The target is the medium/long-chain acyl-CoA thioesterase YigI.

Target sequence: MPDYLARLQEEMRRPPLHRWLGPEAVRADGSEVEVRLPFRPEFAGGVEPVFVHGGIIATLCDLTGHAAAACAVGRSVPTVTLGVDYLRPAPGVDLRAVGSLRRLGRSLARVDVEIFAADKLVALSRTTFAIPEERP

Starting minibinder sequence: SGKINVDPEITANLLKTIDVALEQRDYLVAQATAFWLVFYFRSKAESEEHKRRLDELERLLDNADSPEKVTAAVNEVVDFVLANASDEALRLYQ

This is the structural model for those sequences.
Amino acid sequence: MPDYLARLQEEMRRPPLHRWLGPEAVRADGSEVEVRLPFRPEFAGGVEPVFVHGGIIATLCDLTGHAAAACAVGRSVPTVTLGVDYLRPAPGVDLRAVGSLRRLGRSLARVDVEIFAADKLVALSRTTFAIPEERP
Amino acid sequence: SGKINVDPEITANLLKTIDVALEQRDYLVAQATAFWLVFYFRSKAESEEHKRRLDELERLLDNADSPEKVTAAVNEVVDFVLANASDEALRLYQ
Repeated sequence: MPDYLARLQEEMRRPPLHRWLGPEAVRADGSEVEVRLPFRPEFAGGVEPVFVHGGIIATLCDLTGHAAAACAVGRSVPTVTLGVDYLRPAPGVDLRAVGSLRRLGRSLARVDVEIFAADKLVALSRTTFAIPEERP
Repeated sequence: SGKINVDPEITANLLKTIDVALEQRDYLVAQATAFWLVFYFRSKAESEEHKRRLDELERLLDNADSPEKVTAAVNEVVDFVLANASDEALRLYQ
């Protein structure tokens, strides 16, 4: 049985961007992952009021979606498309991201991500990843 | 006294965005913009009465799951904003 949480932890550590961003693995199985992003003032899109920059939210969507795909495929795969709907402002608090695998085909994977701030849904994303053939 | 200290131009622009969104039946934009108004006014509200009402409006928006409910919830937010923003915001909106 694959250790999906260990894989998610690796995906949160391995990319150099994640060292700065600080995402944390919460849970994973073969079809769903959960990631937490502790808030830092550098993530603010504004002050008075403080809210999380939409670019930070999009980054969290991409990395969470990628982790769900990578857990299912067993290797890292490139992002092809990312679409984000920003449903409401995310206050300056920790974010929780839930990535759910929606389709796993031979050449692509589709993952949806939900972003929560203080248990309220603040953003939705849909992402497509290519699954290149492995060749010797 | 009784008014919430918000930027009149920001407020008027968000209200105009809601008008355009509802006219175009873009309920995603109308609802998201109404959430921004609630968040903005909540951040500046000082009275507990205003805070309780804004929390109610947030729940109304949260529970709006049809175009009709979105329109009704958004209109309640607009009514609150018009009652509690400055005369300058109202003038700029109109």

Every structure here is a computed model, and every outcome is a prediction rather than a measurement.

Our first mutant gives the binder methionine in place of Leu28, leucine in place of Ala32, and glutamate in place of both Trp36 and Asp62. It will presumably bind far more weakly than the starting design, our template. The template's Trp36 rests against the target's Phe51 and Pro89, a nonpolar surface that probably suits a charge poorly. But the mutant has no reliable placement on the target, and we can't blame one substitution.

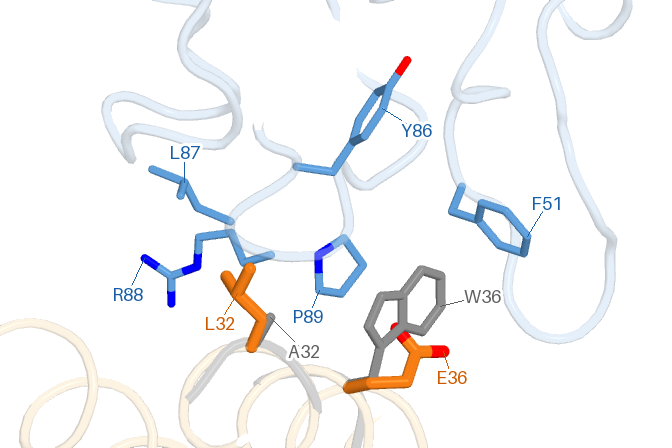
Glutamate for Trp36 and leucine for Ala32, overlaid on the template's pose, with old side chains gray, new ones orange, and target residues including Phe51, Leu87 and Pro89 blue. Each close-up shows one of several predicted models, with close polar atoms joined by dashes; the description keeps to bonds found in a majority of the models.

Now take proline in place of Lys44 and glutamate in place of Asp62. In the modelled complex, this mutant binds more favorably than the template. Loop position 44 gives up its salt bridge to the target's Glu48. Glu62 keeps the bridges to the target's Arg88 and Lys120 and also leans against Arg88. Its extra methylene may improve its reach, though the proline could contribute too. This becomes our template.

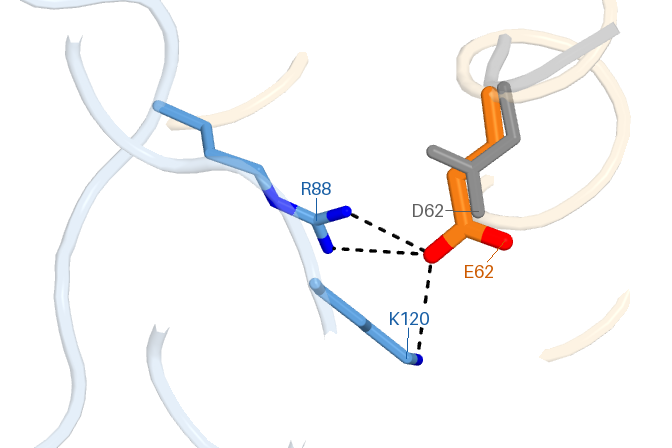
Glutamate for Asp62, beside target Arg88 and Lys120.

Next come tryptophan in place of Ala32, lysine in place of Phe35, isoleucine in place of Trp36 and tyrosine in place of Ser43. Together they are likely very detrimental to binding. No dependable pose emerges, but tryptophan may crowd the target's Leu87, where alanine fitted, and lysine would bring a positive charge up to the target's Arg88.

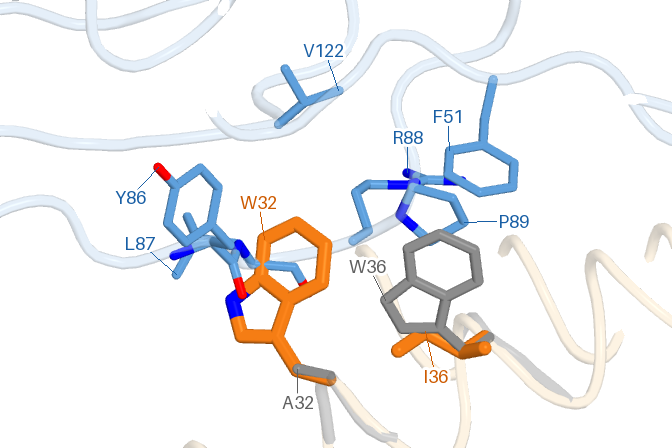
Tryptophan for Ala32 and isoleucine for Trp36, overlaid near target Phe51, Leu87 and Pro89.

Consider aspartate in place of Asn5 and methionine in place of Tyr40. The predicted verdict is destabilizing for binding. Position 5 has no lasting contact either way. Tyr40 lay against the target's Pro49, whereas methionine only grazes it, and the binder's Ser43 loses its contact there too. A looser hold on that proline may be the cost.

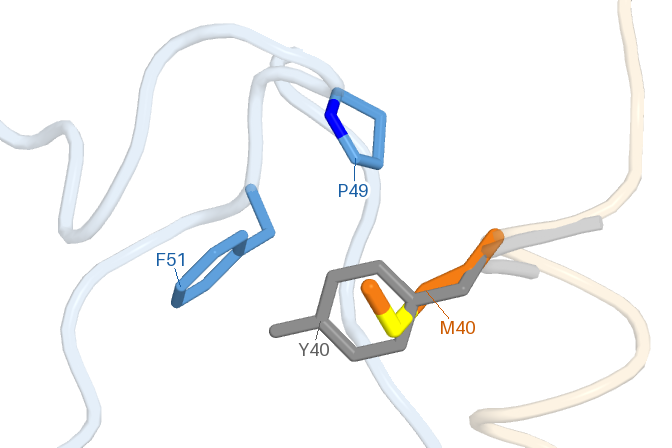
Methionine for Tyr40, beside target Pro49 and Phe51.

What about phenylalanine in place of Trp36 and methionine in place of Phe39? In a word, the prediction is worse, and by a lot. In the template, both rings meet the target's Phe51 and Pro89, and Phe39 also reaches its Pro49 and Pro91. Broad aromatic faces suit proline rings, so shrinking one and removing the other may explain why this mutant finds no convincing fit.

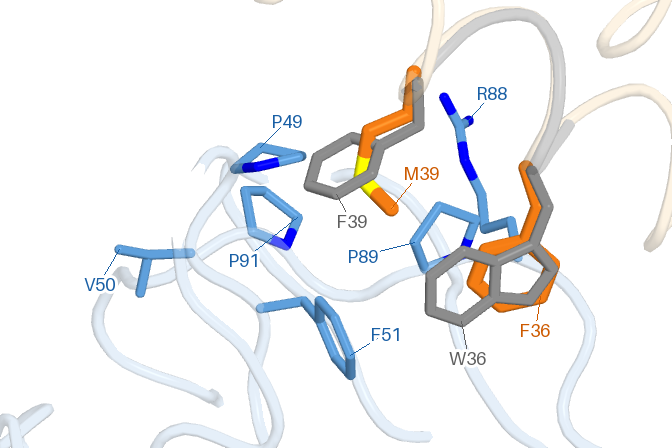
Methionine for Phe39 and phenylalanine for Trp36, overlaid near target Pro49, Phe51, Pro89 and Pro91.

Here we have arginine in place of Gln31, methionine in place of Tyr40, tyrosine in place of Ser43 and alanine in place of Asp79. This mutant is expected to bind more strongly than the template. Positions 31 and 79 make no persistent contact. Serine at 43 touched only the target's Pro49, while tyrosine covers its Glu48 as well, and Met40 now sits against Pro49. Since that methionine appeared earlier in a losing mutant, the tyrosine is a plausible source of the gain, though it isn't tested alone. All four substitutions pass into the new template.

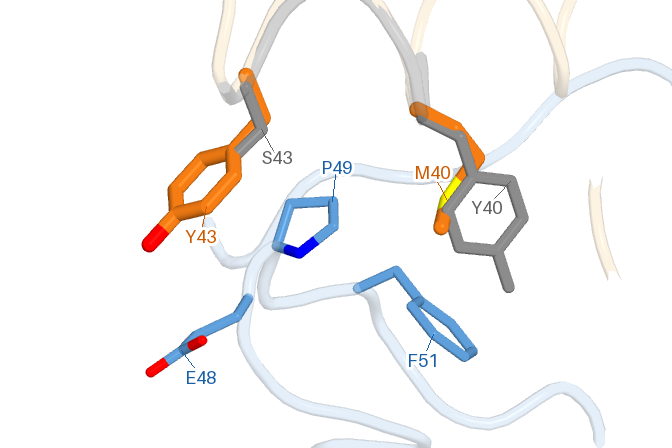
Tyrosine for Ser43 and methionine for Tyr40, beside target Glu48, Pro49 and Phe51.

The next mutant has methionine in place of Phe35, leucine in place of Phe39, proline in place of Tyr43 and aspartate in place of Glu62. As modelled, it binds far less favorably than the template. Its placement is uncertain, but three rings that covered the target's Arg88 and nearby prolines are gone, and proline may distort the binder's second helix.

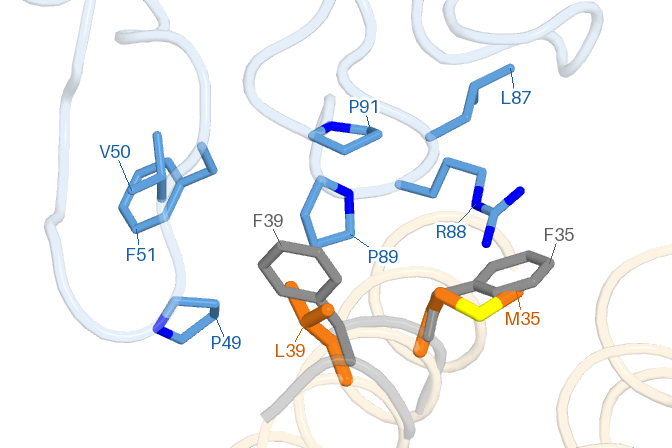
Leucine for Phe39 and methionine for Phe35, near target Pro49, Phe51, Arg88 and Pro89.

Try valine in place of Ala32, serine in place of Phe35, histidine in place of Tyr43 and isoleucine in place of Glu62. The set is likely to harm binding severely. Val32 still meets the target's Leu87, and Ser35 and Ile62 both touch its Arg88. But position 62 loses both salt bridges, His43 misses the target's Glu48, and the binder's Leu28 leaves the target's Asp85. New packing between the binder's Glu58 and the target's Lys120 apparently can't compensate.

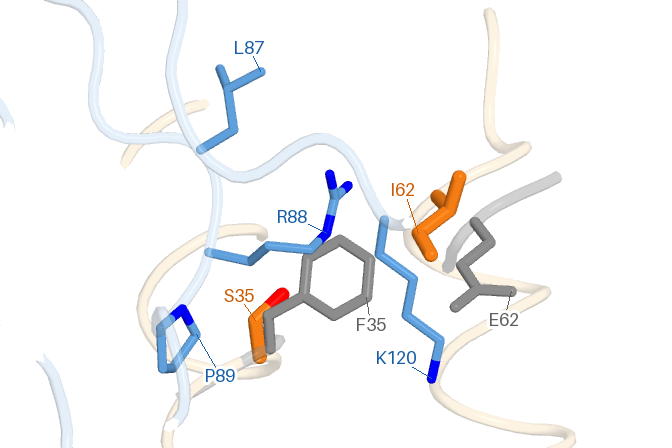
Serine for Phe35 and isoleucine for Glu62, near target Arg88 and Lys120.

Now put isoleucine in place of both Phe35 and Glu62. The computed verdict is strongly destabilizing for binding. With no trustworthy pose, we can only infer why: the target's Arg88 loses an aromatic neighbor and an acidic partner that it shared with its Lys120.

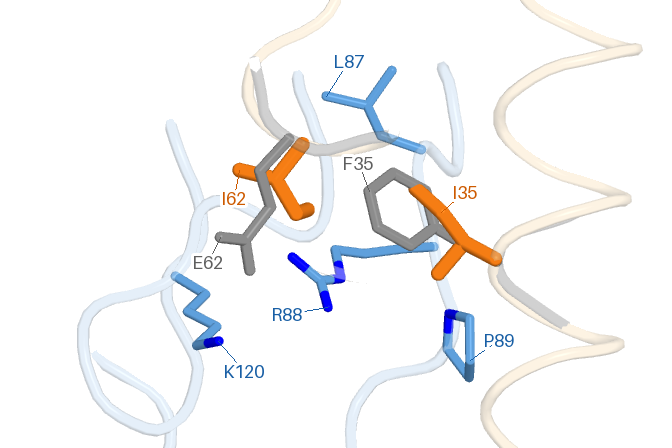
Isoleucine for Glu62 and Phe35, overlaid near target Arg88 and Lys120.

Then we have lysine in place of Met40, serine in place of Tyr43, glycine in place of Leu82 and glutamate in place of Asp87. I'd sum up the prediction as much worse. Lys40 only brushes the target's Pro49 and Phe51, and Ser43 holds nothing steadily, so that loop loses cover, even as the binder's Glu58 gains packing against the target's Arg88. Binder positions 82 and 87 stay off the interface, although glycine could weaken the fourth helix.

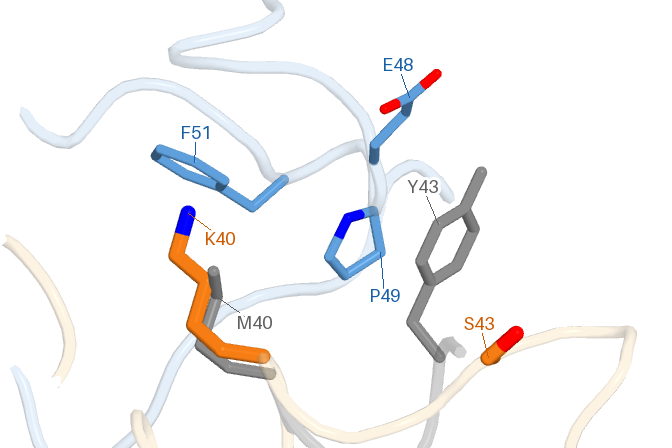
Lysine for Met40 and serine for Tyr43, beside target Glu48, Pro49 and Phe51.

Take leucine in place of each of Phe35, Tyr43 and Glu58, with isoleucine in place of Phe39. This mutant will presumably bind far more weakly than the template. It has no well-defined position on the target. Branched side chains may be poor stand-ins for flat rings, and leucine cannot reproduce Glu58's salt bridges to the target's Arg88 and Lys120.

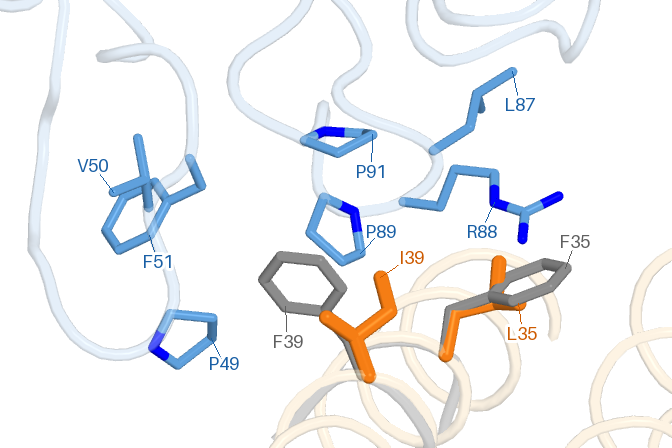
Isoleucine for Phe39 and leucine for Phe35, overlaid near target Pro49, Phe51, Arg88 and Pro89.

Next is leucine in place of Ile10 with alanine in place of Lys69. In the computed complex, it binds about as favorably as the template. Neither position engages the target before or after. The binder's Glu62 picks up packing against the target's Arg88 to no evident benefit, and we keep the template.

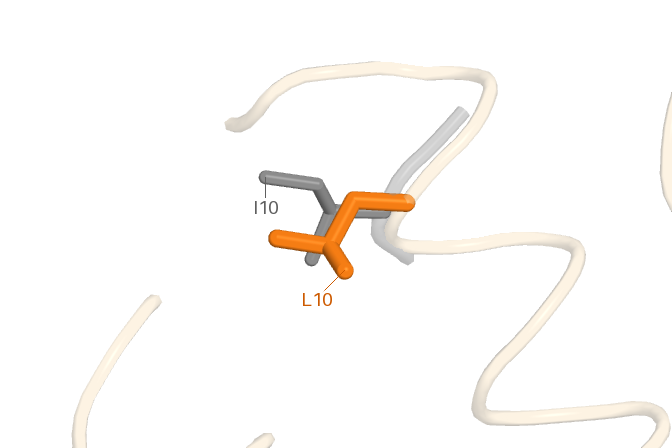
Leucine for Ile10, with no target residue close enough to draw.

Consider glutamine in place of Leu14, glycine in place of Ala34, serine in place of Tyr43 and aspartate in place of Glu62. These are likely highly detrimental to binding. Ser43 keeps the target's Pro49 but not its Glu48, while Asp62 retains both salt bridges. Elsewhere, the binder's Leu28 and Glu58 lose the target's Asp85 and Lys120, respectively. Positions 14 and 34 make no regular contact, but those substitutions might unsettle the binder's helices.

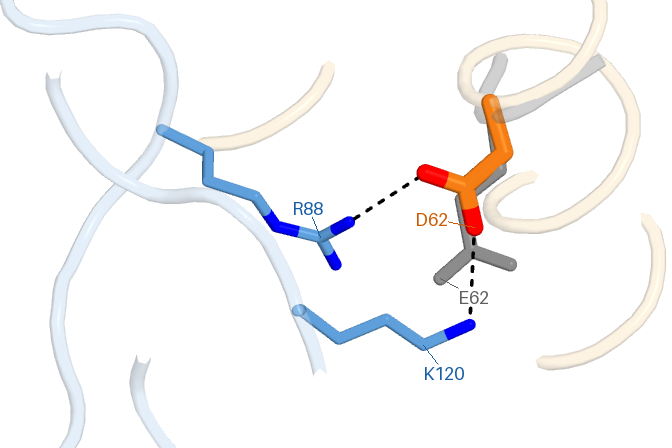
Aspartate for Glu62, beside target Arg88 and Lys120.

How about alanine in place of both Leu37 and Asp87? The predicted verdict is neutral for binding. Neither binder position has a stable contact, old or new. The binder's Glu58 loses its bridge to the target's Lys120, suggesting that this particular link is dispensable. The template stays.

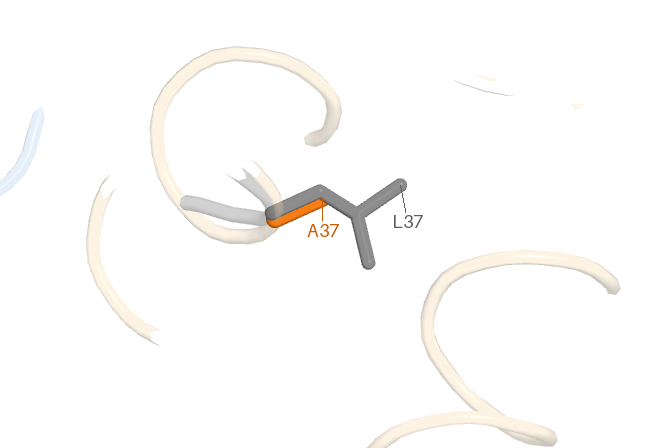
Alanine for Leu37, with no target residue near enough to show.

Now come isoleucine in place of Leu28, tryptophan in place of Phe35, tyrosine in place of Phe39 and aspartate in place of Tyr43. My word for the prediction is worse, and greatly so. No credible pose results, although 35 and 39 remain aromatic. The larger side chains may not fit, and Asp43 may repel the target's Glu48, which tyrosine lay against.

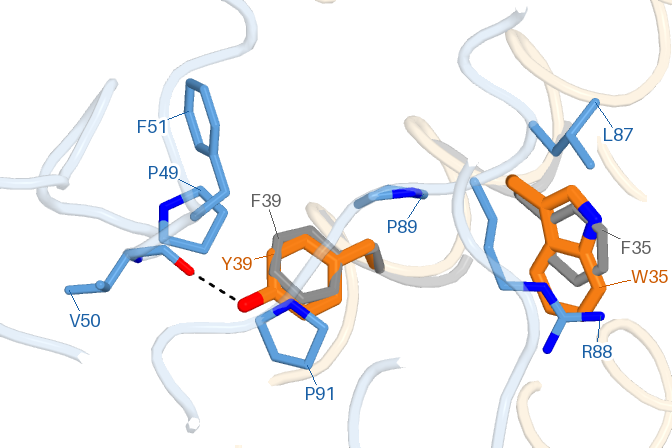
Tyrosine for Phe39 and tryptophan for Phe35, near target Pro49, Phe51, Arg88 and Pro89.

Take serine in place of Ala32, asparagine in place of Trp36, isoleucine in place of Glu58 and histidine in place of Glu62. We expect much weaker binding than the template's. The mutant can't be placed with confidence, plausibly because two nonpolar contact residues turn polar while both acids facing the target's Arg88 and Lys120 disappear.

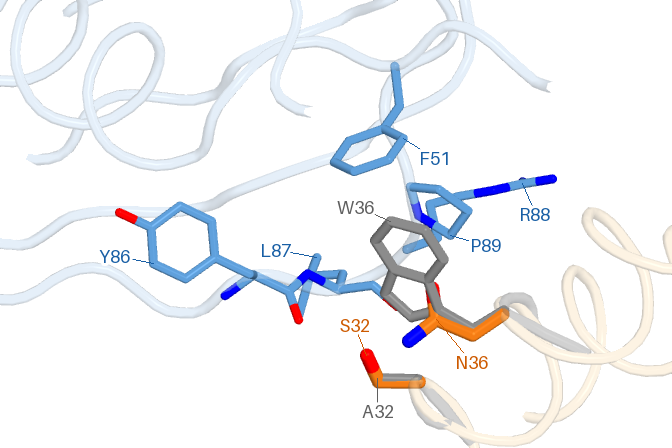
Asparagine for Trp36 and serine for Ala32, overlaid near target Phe51, Leu87 and Pro89.

The best design, then, is the sixth mutant, predicted to bind far better than the start. It carries Arg31, Met40, Tyr43, Pro44, Glu62 and Ala79, and its interface is modelled with confidence.

Final sequence: SGKINVDPEITANLLKTIDVALEQRDYLVARATAFWLVFMFRYPAESEEHKRRLDELERLLENADSPEKVTAAVNEVVAFVLANASDEALRLYQ

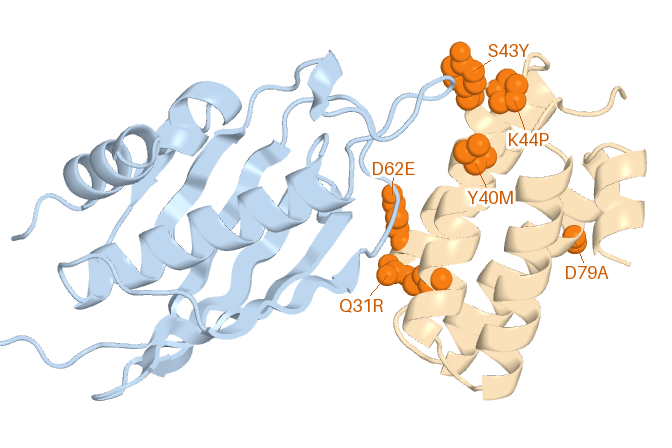
The whole final complex, target pale blue and binder pale orange, with side chains that differ from the start as orange spheres.

So what does this target want? The predictions favor a largely nonpolar face on the binder's second helix. Leu28 and a small Ala32 meet the target's Leu87, Phe35 lies along its Arg88, and Trp36 and Phe39 cover its Phe51 and neighboring prolines. Further along, they favor tyrosine at 43 over the target's Glu48 and Pro49, with methionine at 40 acceptable alongside it. On the third helix, they favor glutamates at 58 and 62, paired with the target's Arg88 and Lys120.

They disfavor replacing the rings at 35, 36 and 39, putting charges on that nonpolar face, shrinking Tyr43 or removing the acids. Those substitutions always came in groups, so the evidence is firmer for keeping the aromatic patch and its flanking acids together than for any single residue.